# Recognizing a mixed surface on a QdtA cupin domain

A surface that mixes hydrocarbon, charge and exposed backbone sets a binder conflicting demands. Nonpolar groups gain from being buried, whereas polar groups pay for leaving water unless they find a new partner. Such a site lies on the sugar 3,4-ketoisomerase QdtA cupin domain-containing protein from the Microgenomates group, approached here with a 77-residue minibinder. Every structure and binding outcome below was computed, and none was measured.

Target sequence: MKKSMGKTTSFDPEKFKDIRLQIQSVWSDPTIQGVYVKKLKTLADGRGDLTEIWSLKWEDKNILKPEHIYYNLTDKDITKGWHWHEKTFSQFVCLAGKMQIVLIDLRKESRSFGHVNQFIASSKNPLFIKIPPVVLKGWKALEENSIIINLLSSPDTSDNFKISTQTLLTDIWQPKSEW

Starting binder: MRRRSRFRRRDDFFLYALFFFYDRLEERRERGEDDEATVEEIGEEVVEKLKEFDPSISDDDAEEIRDAVLRLYRAAR

Computed backbone of the complex, before any changes:
């Protein structure tokens, strides 16, 4: 028998140990290259509150003008993902309820390859989360009637793809007694 | 604060496949081979590698993981 030629006869995942998944707590700032998070301001009065979701007047160069917008209602305890776009930025805001949002960077050339960022976003903690293309995104609704609006950078929705939540990081969605 | 995912479980198969694919692709690139035919050949190696890691994996599941790895790579390059 011929011996196998080349480096693949003994695959060793330990050579990727420095870029293995590095899971950040929900309290940490984002570490994924190209992810940007803005805490939104809520103005409250005796009748309720108002939160701007996006405005040209902000002049925040990190935030992209939306060209396609939809919202997604997720039933309590349901997980959706892993979704990604080939060329389009997603910009998430939790409008109602509460969401665990998880991002995974598996871009080979990224300085943050293998990083996993997590956020708890809610209508009472409104975060604007900009997510670059190819970064995997998933979310789990932690309350009834949880809604994410997505303010996409392009009207071309044909570049959206999915990887099963059952083949990657299944334990990330389990309830935790300490965040 | 950082956690590391463990390999060797079914929910790690995507990462095993992805890391194997990237390792093989880098080796082929060192020989000047990075065309679509090379990518497809490494994709078939991914299926074989997954079956070596867990002989109980179905063909459909291994192929689905291979397809996801190839799709991610093509989008990221």
């Amino acid at each position: 028998m011929k011996k196998s030629m080349g480096k693949t006869t003994s695959f060793d995942p330990e050579k990727f140990k420095d870029i293995r998944l590095q899971i950040q707590s929900v309290w940490s700032d984002p570490t994924i290259q190209g992810v940007y998070v803005k805490k939104l301001k809520t103005l409250a009065d005796g009748r309720g509150d108002l939160t701007e979701i996006w405005s040209l007047k902000w002049e925040d160069k990190n935030i992209l003008k939306p060209e396609h917008i939809y919202y997604n209602l997720t039933d309590k305890d349901i997980t959706k993902g892993w979704h990604w776009h080939e060329k389009t930025f997603s910009q998430f805001v939790c409008l109602a309820g509460k969401m665990q949002i998880v991002l995974i960077d598996l871009r080979k050339e990224s300085r943050s390859f293998g990083h996993v960022n997590q956020f708890i976003a809610s209508s009472k903690n409104p975060l604007f989360i900009k997510i670059p293309p190819v970064v995997l995104k998933g979310w789990k609704a932690l309350e009834e009637n949880s809604i994410i609006i997505n303010l996409l950078s392009s009207p071309d929705t044909s570049d959206n793809f999915k990887i099963s939540t059952q083949t990657l990081l299944t334990d990330i969605w389990q309830p935790k007694s300490e965040w | 604060m950082r956690r590391r995912s463990r390999f060797r479980r079914r929910d790690d198969f995507f990462l095993y496949a992805l890391f194997f694919f990237y390792d093989r692709l880098e080796e082929r690139r060192e020989r000047g081979e990075d065309d679509e035919a090379t990518v497809e050949e490494i994709g078939e190696e991914v299926v074989e590698k997954l079956k070596e890691f867990d002989p109980s994996i179905s063909d459909d599941d291994a192929e689905e993981i291979r397809d996801a790895v190839l799709r991610l790579y093509r989008a990221a390059r």

In the starting model, the binder's N-terminal strand touched target Gln22 and Ile23. A loop passed target Thr170 and led into the first helix, which lay across a largely nonpolar surface including target Phe16, Leu106, Phe113 and Leu168. The third helix reached target Trp84 and Phe161. All mutations were made in the binder, each variant being built on the best design so far.

## 1. Arg3Lys

Arg3Lys was likely neutral for binding, relative to the starting design. In the binder's strand, Arg3 had made a backbone hydrogen bond with target Ile23 and rested against its side chain, while lying near the like charge of target Lys176. Lysine kept the charge but held no persistent contact. These interactions apparently contributed little on balance, and arginine was retained.

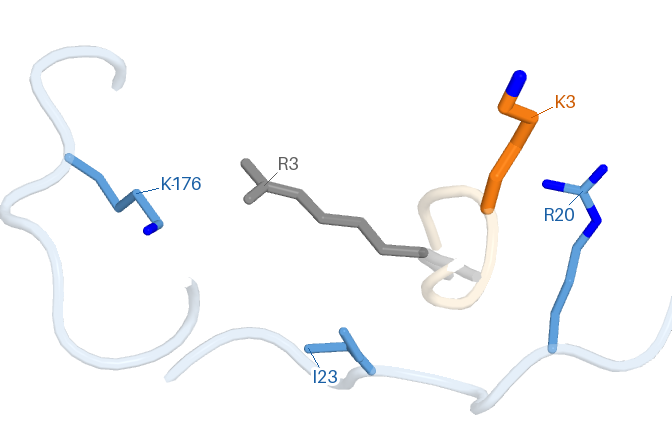
Arg3Lys with target Arg20, Ile23 and Lys176, showing the old side chain in gray, the new one in orange and target residues in blue. In every panel, a dashed line is a polar contact in that particular model; the text goes by what most predictions agree on, which may be fewer bonds.

## 2. Leu15His

Computationally, the binder carrying Leu15His bound far less favorably than the best design so far. Leu15, in the first helix, had nestled against target Leu21, Leu106 and Leu168. With histidine, no reliable binding arrangement emerged. A cluster of leucines offers nothing to the nitrogens of an imidazole ring, which probably made its burial costly. Leucine stayed.

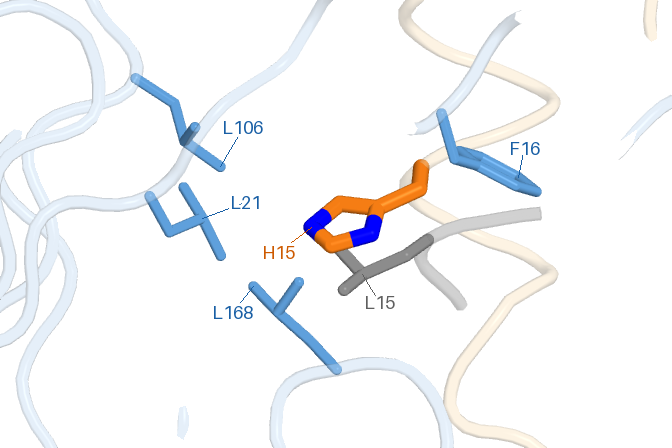
Leu15His with target Phe16, Leu21, Leu106 and Leu168.

## 3. Arg71Trp

Relative to the best design so far, Arg71Trp seemed to strongly disfavor complex formation. Arg71, in the third helix, had lain against target Trp84 and Phe161, whereas the tryptophan variant could not be docked with confidence. Arginine is flexible and its flat cationic tip suits aromatic rings; a rigid, bulky indole may not have fitted the same space. The mutation was discarded.

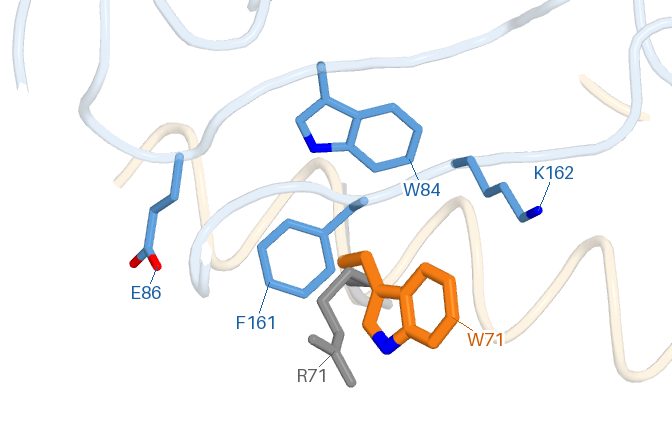
Arg71Trp with target Trp84, Glu86, Phe161 and Lys162.

## 4. Phe19Tyr

Phe19Tyr was predicted to be neutral for binding, relative to the best design so far. Phe19, in the first helix, had sat among target Phe11, Phe16 and Phe113. Tyrosine kept target Phe16 and exchanged the others for Ile19, while the binder shifted and its Arg71 left target Trp84. The added hydroxyl seemed to be tolerated through repacking, without net gain, and phenylalanine remained.

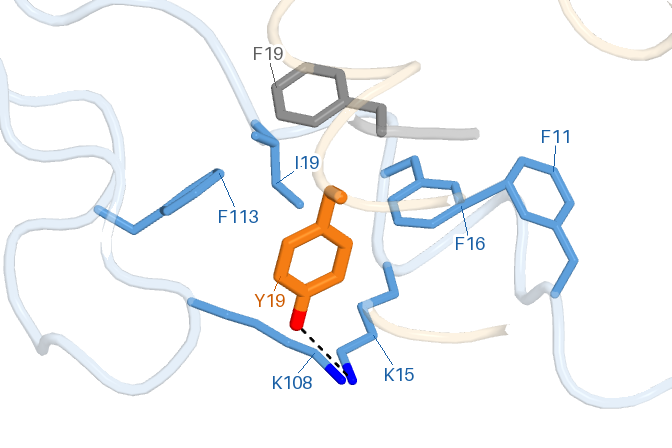
Phe19Tyr with target Phe11, Phe16, Ile19 and Phe113.

## 5. Leu15Gln

In the calculations, the binder carrying Leu15Gln bound much less favorably than the best design so far. The leucine's contacts with target Leu21, Leu106 and Leu168 again gave way to an uncertain arrangement. Since a flexible amide fared as poorly as a rigid ring, polarity was the likely common cause. Leu15 was kept.

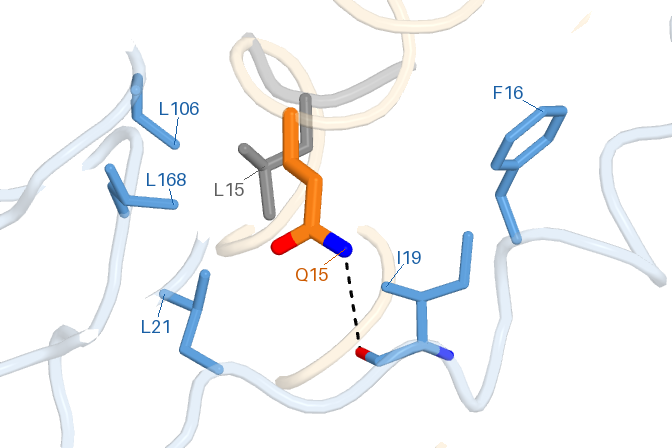
Leu15Gln with target Phe16, Ile19, Leu21, Leu106 and Leu168.

## 6. Ile65Val

Ile65Val seemed to disfavor the modelled complex, relative to the best design so far. Ile65, in the third helix, had only grazed target Thr167, and valine made no lasting contact. The binder moved, its Arg29 forming a salt bridge with target Glu109 while its Phe14 and Leu15 lost target Leu106. The effect was probably indirect, with a new ion pair failing to repay lost nonpolar packing. Isoleucine was retained.

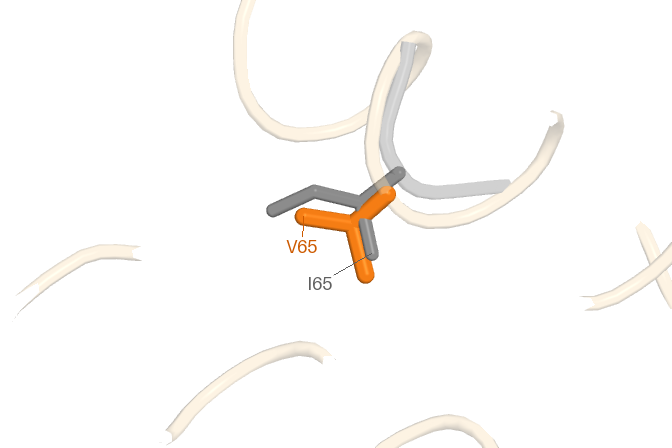
Ile65Val, with the old binder superimposed on the new pose and no target residue near enough to draw.

## 7. Arg9Tyr/Ala76Trp

Arg9Tyr/Ala76Trp was likely detrimental to binding, relative to the best design so far. Arg9, in the loop, had brushed target Asp171, and tyrosine found no stable partner. In the third helix, Ala76 had lightly touched target Arg107 and Val134, whereas tryptophan lay against Arg107 and Lys108.

As the binder shifted, its Asp11 traded a hydrogen bond and packing with target Thr170 for packing on Leu168 and Leu169. Binder Tyr16 gained target Phe16, but binder Tyr22 lost target Phe113. The cost could not be assigned to either mutation, and neither was kept.

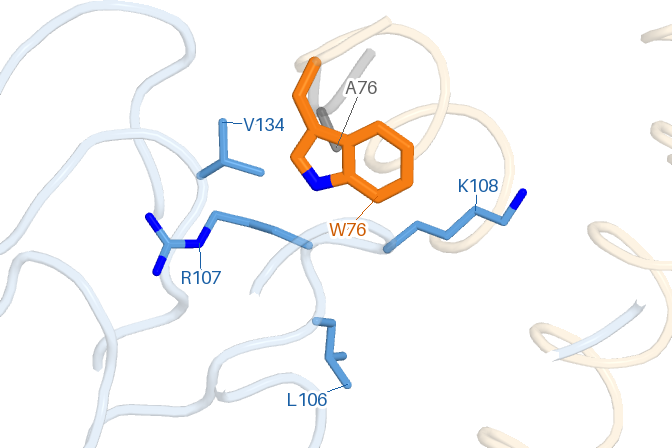
Ala76Trp with target Leu106, Arg107, Lys108 and Val134.

## 8. Leu18Val

Computationally, the binder carrying Leu18Val bound favorably compared with the best design so far. Both side chains, projecting from the first helix, met target Leu106. With valine the binder settled differently, bringing its Tyr16 onto target Phe16 and breaking the hydrogen bond from its Asp11 to target Thr170. The shorter side chain may have let the helix seat better while preserving a nonpolar contact. This variant became the best design so far.

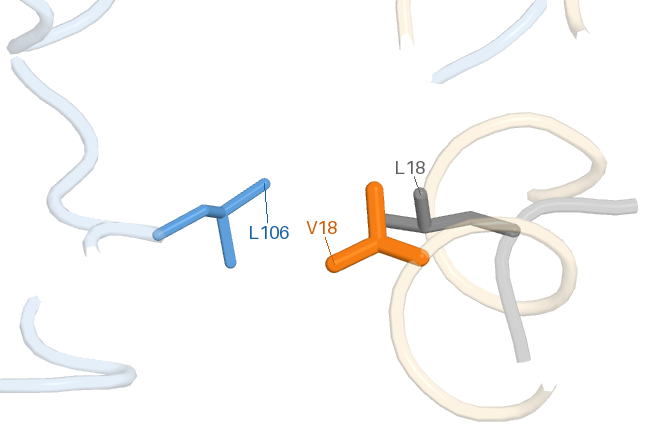
Leu18Val with target Leu106.

## 9. Arg2Ser

Relative to the best design so far, Arg2Ser seemed to leave complex formation unaffected. In this background, neither arginine nor serine at this strand position engaged the target consistently, so there was apparently little to lose. Arginine stayed.

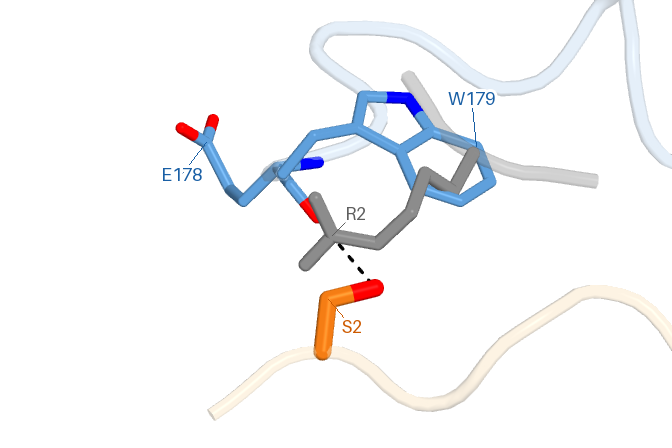
Arg2Ser with target Glu178 and Trp179, the old binder superimposed on the new pose.

## 10. Arg10Pro

Arg10Pro was expected to be neutral for binding, relative to the best design so far. Arg10, in the loop, had skimmed target Gln166 and Thr167, and proline gave up these marginal contacts. The loop apparently tolerated both the lost charge and a constrained backbone, but the mutation was not carried forward.

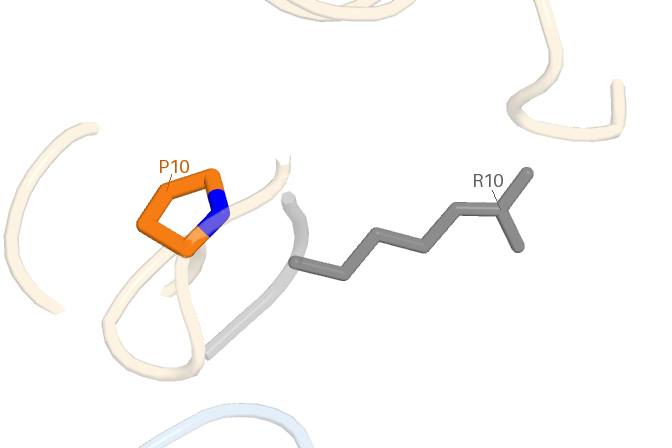
Arg10Pro, with no target residue near enough to draw.

## 11. Phe7Leu/Asp12Asn

The binder carrying Phe7Leu/Asp12Asn was computed to bind more favorably than the best design so far. Both positions lay in the loop. Phe7 had rested on target Phe16, a contact that leucine did not sustain, while Asn12 preserved the hydrogen bond from Asp12 to the backbone of target Leu169. The binder shifted, and its Asp11 regained a hydrogen bond to target Thr170.

A neutral amide is cheaper to withdraw from water than a carboxylate, which may have helped, but the two mutations were not tested separately. Both were carried forward.

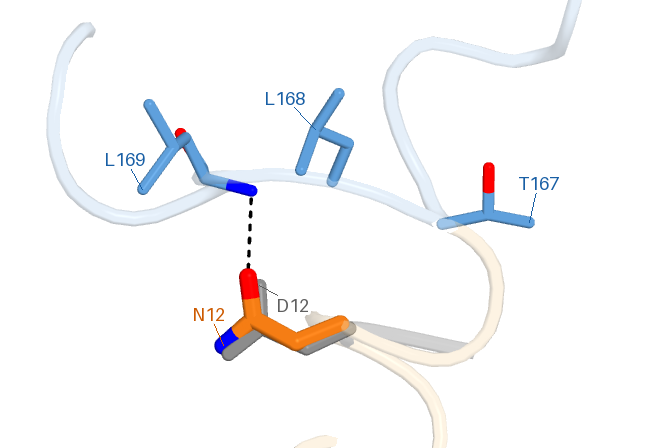
Asp12Asn with target Thr167, Leu168 and Leu169.

## 12. Asp11Thr

Relative to the best design so far, Asp11Thr appeared to disfavor complex formation. Although close to the like charge of target Asp171, binder Asp11 had paired its backbone with target Leu168 and both touched and hydrogen-bonded to Thr170. Threonine merely grazed target Gln166, Thr167 and Thr170. Losing the loop's hydrogen bonds probably outweighed both the relief of repulsion and a new contact between binder Ala68 and target Ile163. Aspartate remained.

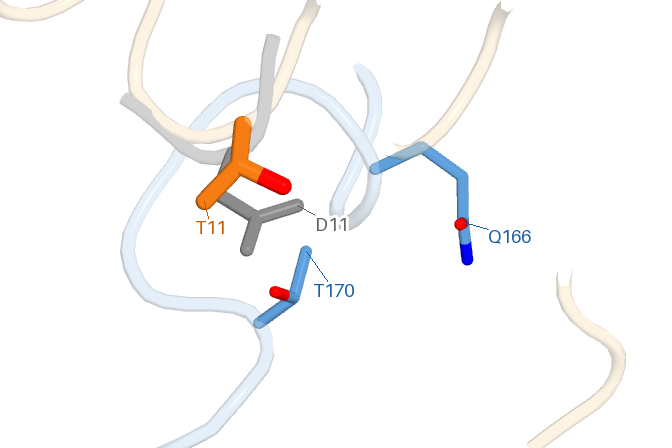
Asp11Thr with target Gln166 and Thr170.

## 13. Phe20Asn

Phe20Asn was likely detrimental to binding, relative to the best design so far. Phe20, in the first helix, had leaned on target Phe11, which asparagine scarcely reached. A small polar amide was presumably a poor substitute for a broad aromatic surface, and phenylalanine was retained.

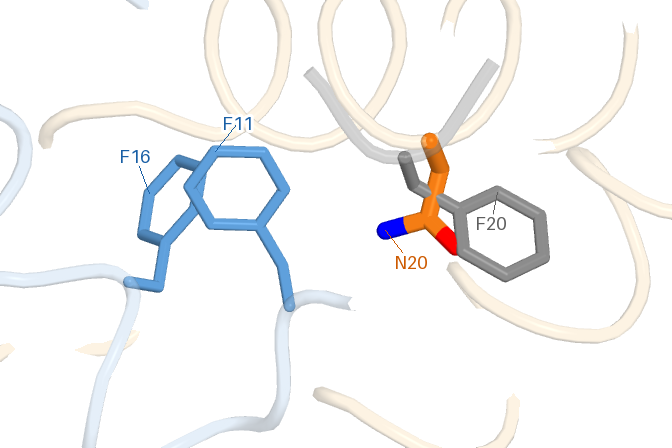
Phe20Asn with target Phe11 and Phe16.

## 14. Ser5Val

Computationally, the binder carrying Ser5Val bound favorably compared with the best design so far. Ser5, in the strand, had lacked a steady partner. Valine packed against target Leu21 and formed a backbone hydrogen bond with target Ile19. As the binder adjusted, its Met1 and Arg3 paired their backbones with target Ile23 and Leu21, respectively, and Arg3 also lay against Ile23.

Valine's β-branched side chain favors an extended backbone, so it plausibly both stabilized the strand and supplied a nonpolar anchor. The mutation was adopted.

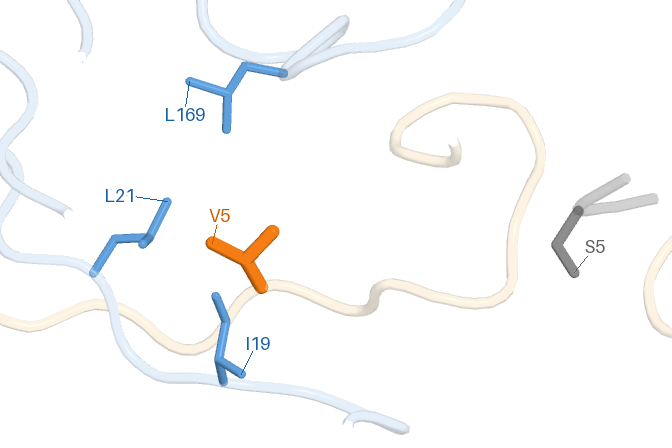
Ser5Val with target Ile19, Leu21 and Leu169, the old binder superimposed on the new pose.

## 15. Asp11Met

Relative to the best design so far, Asp11Met seemed to strongly disfavor the predicted complex. Asp11 had by now paired its backbone with target Leu168 and Leu169, besides hydrogen-bonding to Thr170. Methionine retained only the packing against Thr170. The binder moved, undoing the strand contacts of its Met1 and Arg3 and bringing its Glu26 against target Lys108 and near the like charge of Glu109. As with threonine, the penalty accompanied a loss of loop hydrogen bonds, here with wider disruption. The variant was set aside.

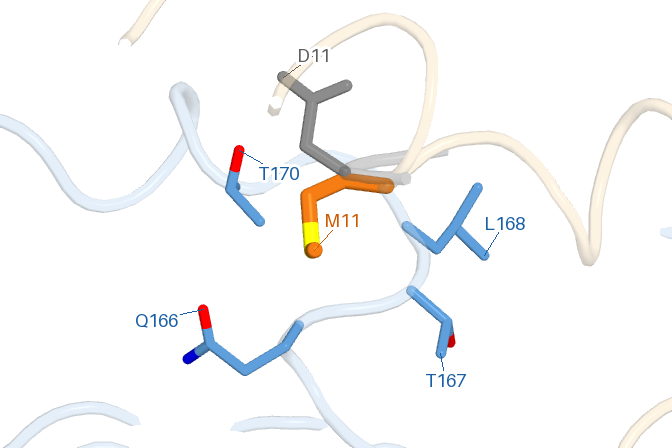
Asp11Met with target Gln166, Thr167, Leu168 and Thr170.

## 16. Arg4Thr/Asp11Gly

Arg4Thr/Asp11Gly was likely beneficial for binding, relative to the best design so far. In the strand, Thr4 gave up the arginine's salt bridge with target Asp18 but still touched that residue and gained a hydrogen bond to target Arg20. In the loop, Gly11 kept the backbone pairing with target Leu168 and Leu169 and extended it to Thr170, replacing the aspartate's contacts there. Binder Val18 also reached target Phe113.

Threonine suits a strand, and glycine permits backbone angles that other residues resist. Either could have produced the gain, and both were kept.

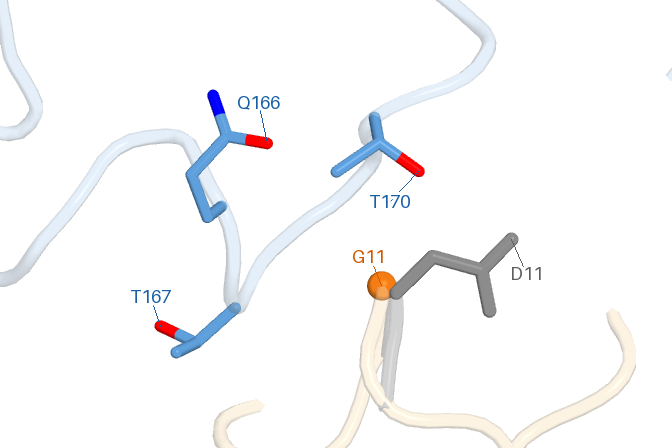
Asp11Gly with target Gln166, Thr167 and Thr170.

## What the target asks of a binder

The best design overall carried Arg4Thr/Ser5Val/Phe7Leu/Asp11Gly/Asp12Asn/Leu18Val. It was predicted to bind far better than the starting design, through a confidently modelled interface.

Final binder: MRRTVRLRRRGNFFLYAVFFFYDRLEERRERGEDDEATVEEIGEEVVEKLKEFDPSISDDDAEEIRDAVLRLYRAAR

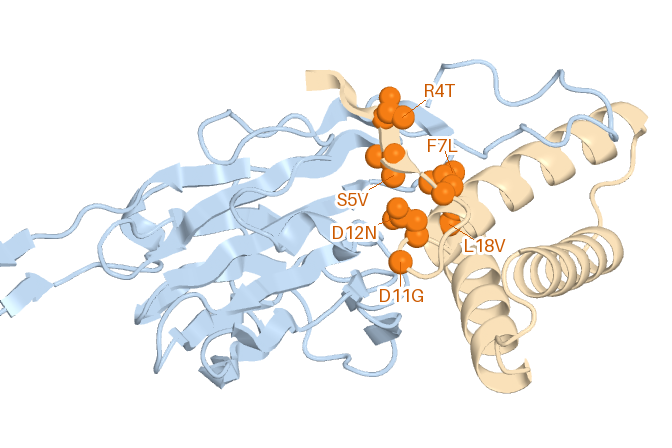
The final complex, with the target in pale blue, the binder in pale orange and side chains that differ from the start as orange spheres.

The predictions favored a binder that joined backbone recognition to nonpolar packing. Its N-terminal residues paired with target Lys17, Ile19, Leu21 and Ile23, with valine favored at binder position 5. Its positions 11 to 14 followed the backbone of target Thr167 to Thr170. Aspartate or glycine at position 11 preserved that pairing, whereas threonine and methionine did not. Thr4, Leu7, Gly11 and Asn12 all entered in double mutations, so their individual merits remained uncertain.

On the binder's first helix, the models favored nonpolar side chains: Phe14 and Leu15 against target Leu106 and Leu168, a compact valine at position 18, and an aromatic ring at position 19. Phenylalanine was also preferred to asparagine at position 20, although it had no steady contact in the final model. On the third helix, isoleucine was preferred to valine at position 65, and Arg71 lay against target Trp84 and Phe161 while forming a salt bridge with Glu86. The predictions argued most strongly against a polar side chain at binder position 15, tryptophan at position 71, and a residue at position 11 that, like methionine, broke the loop's backbone pairing.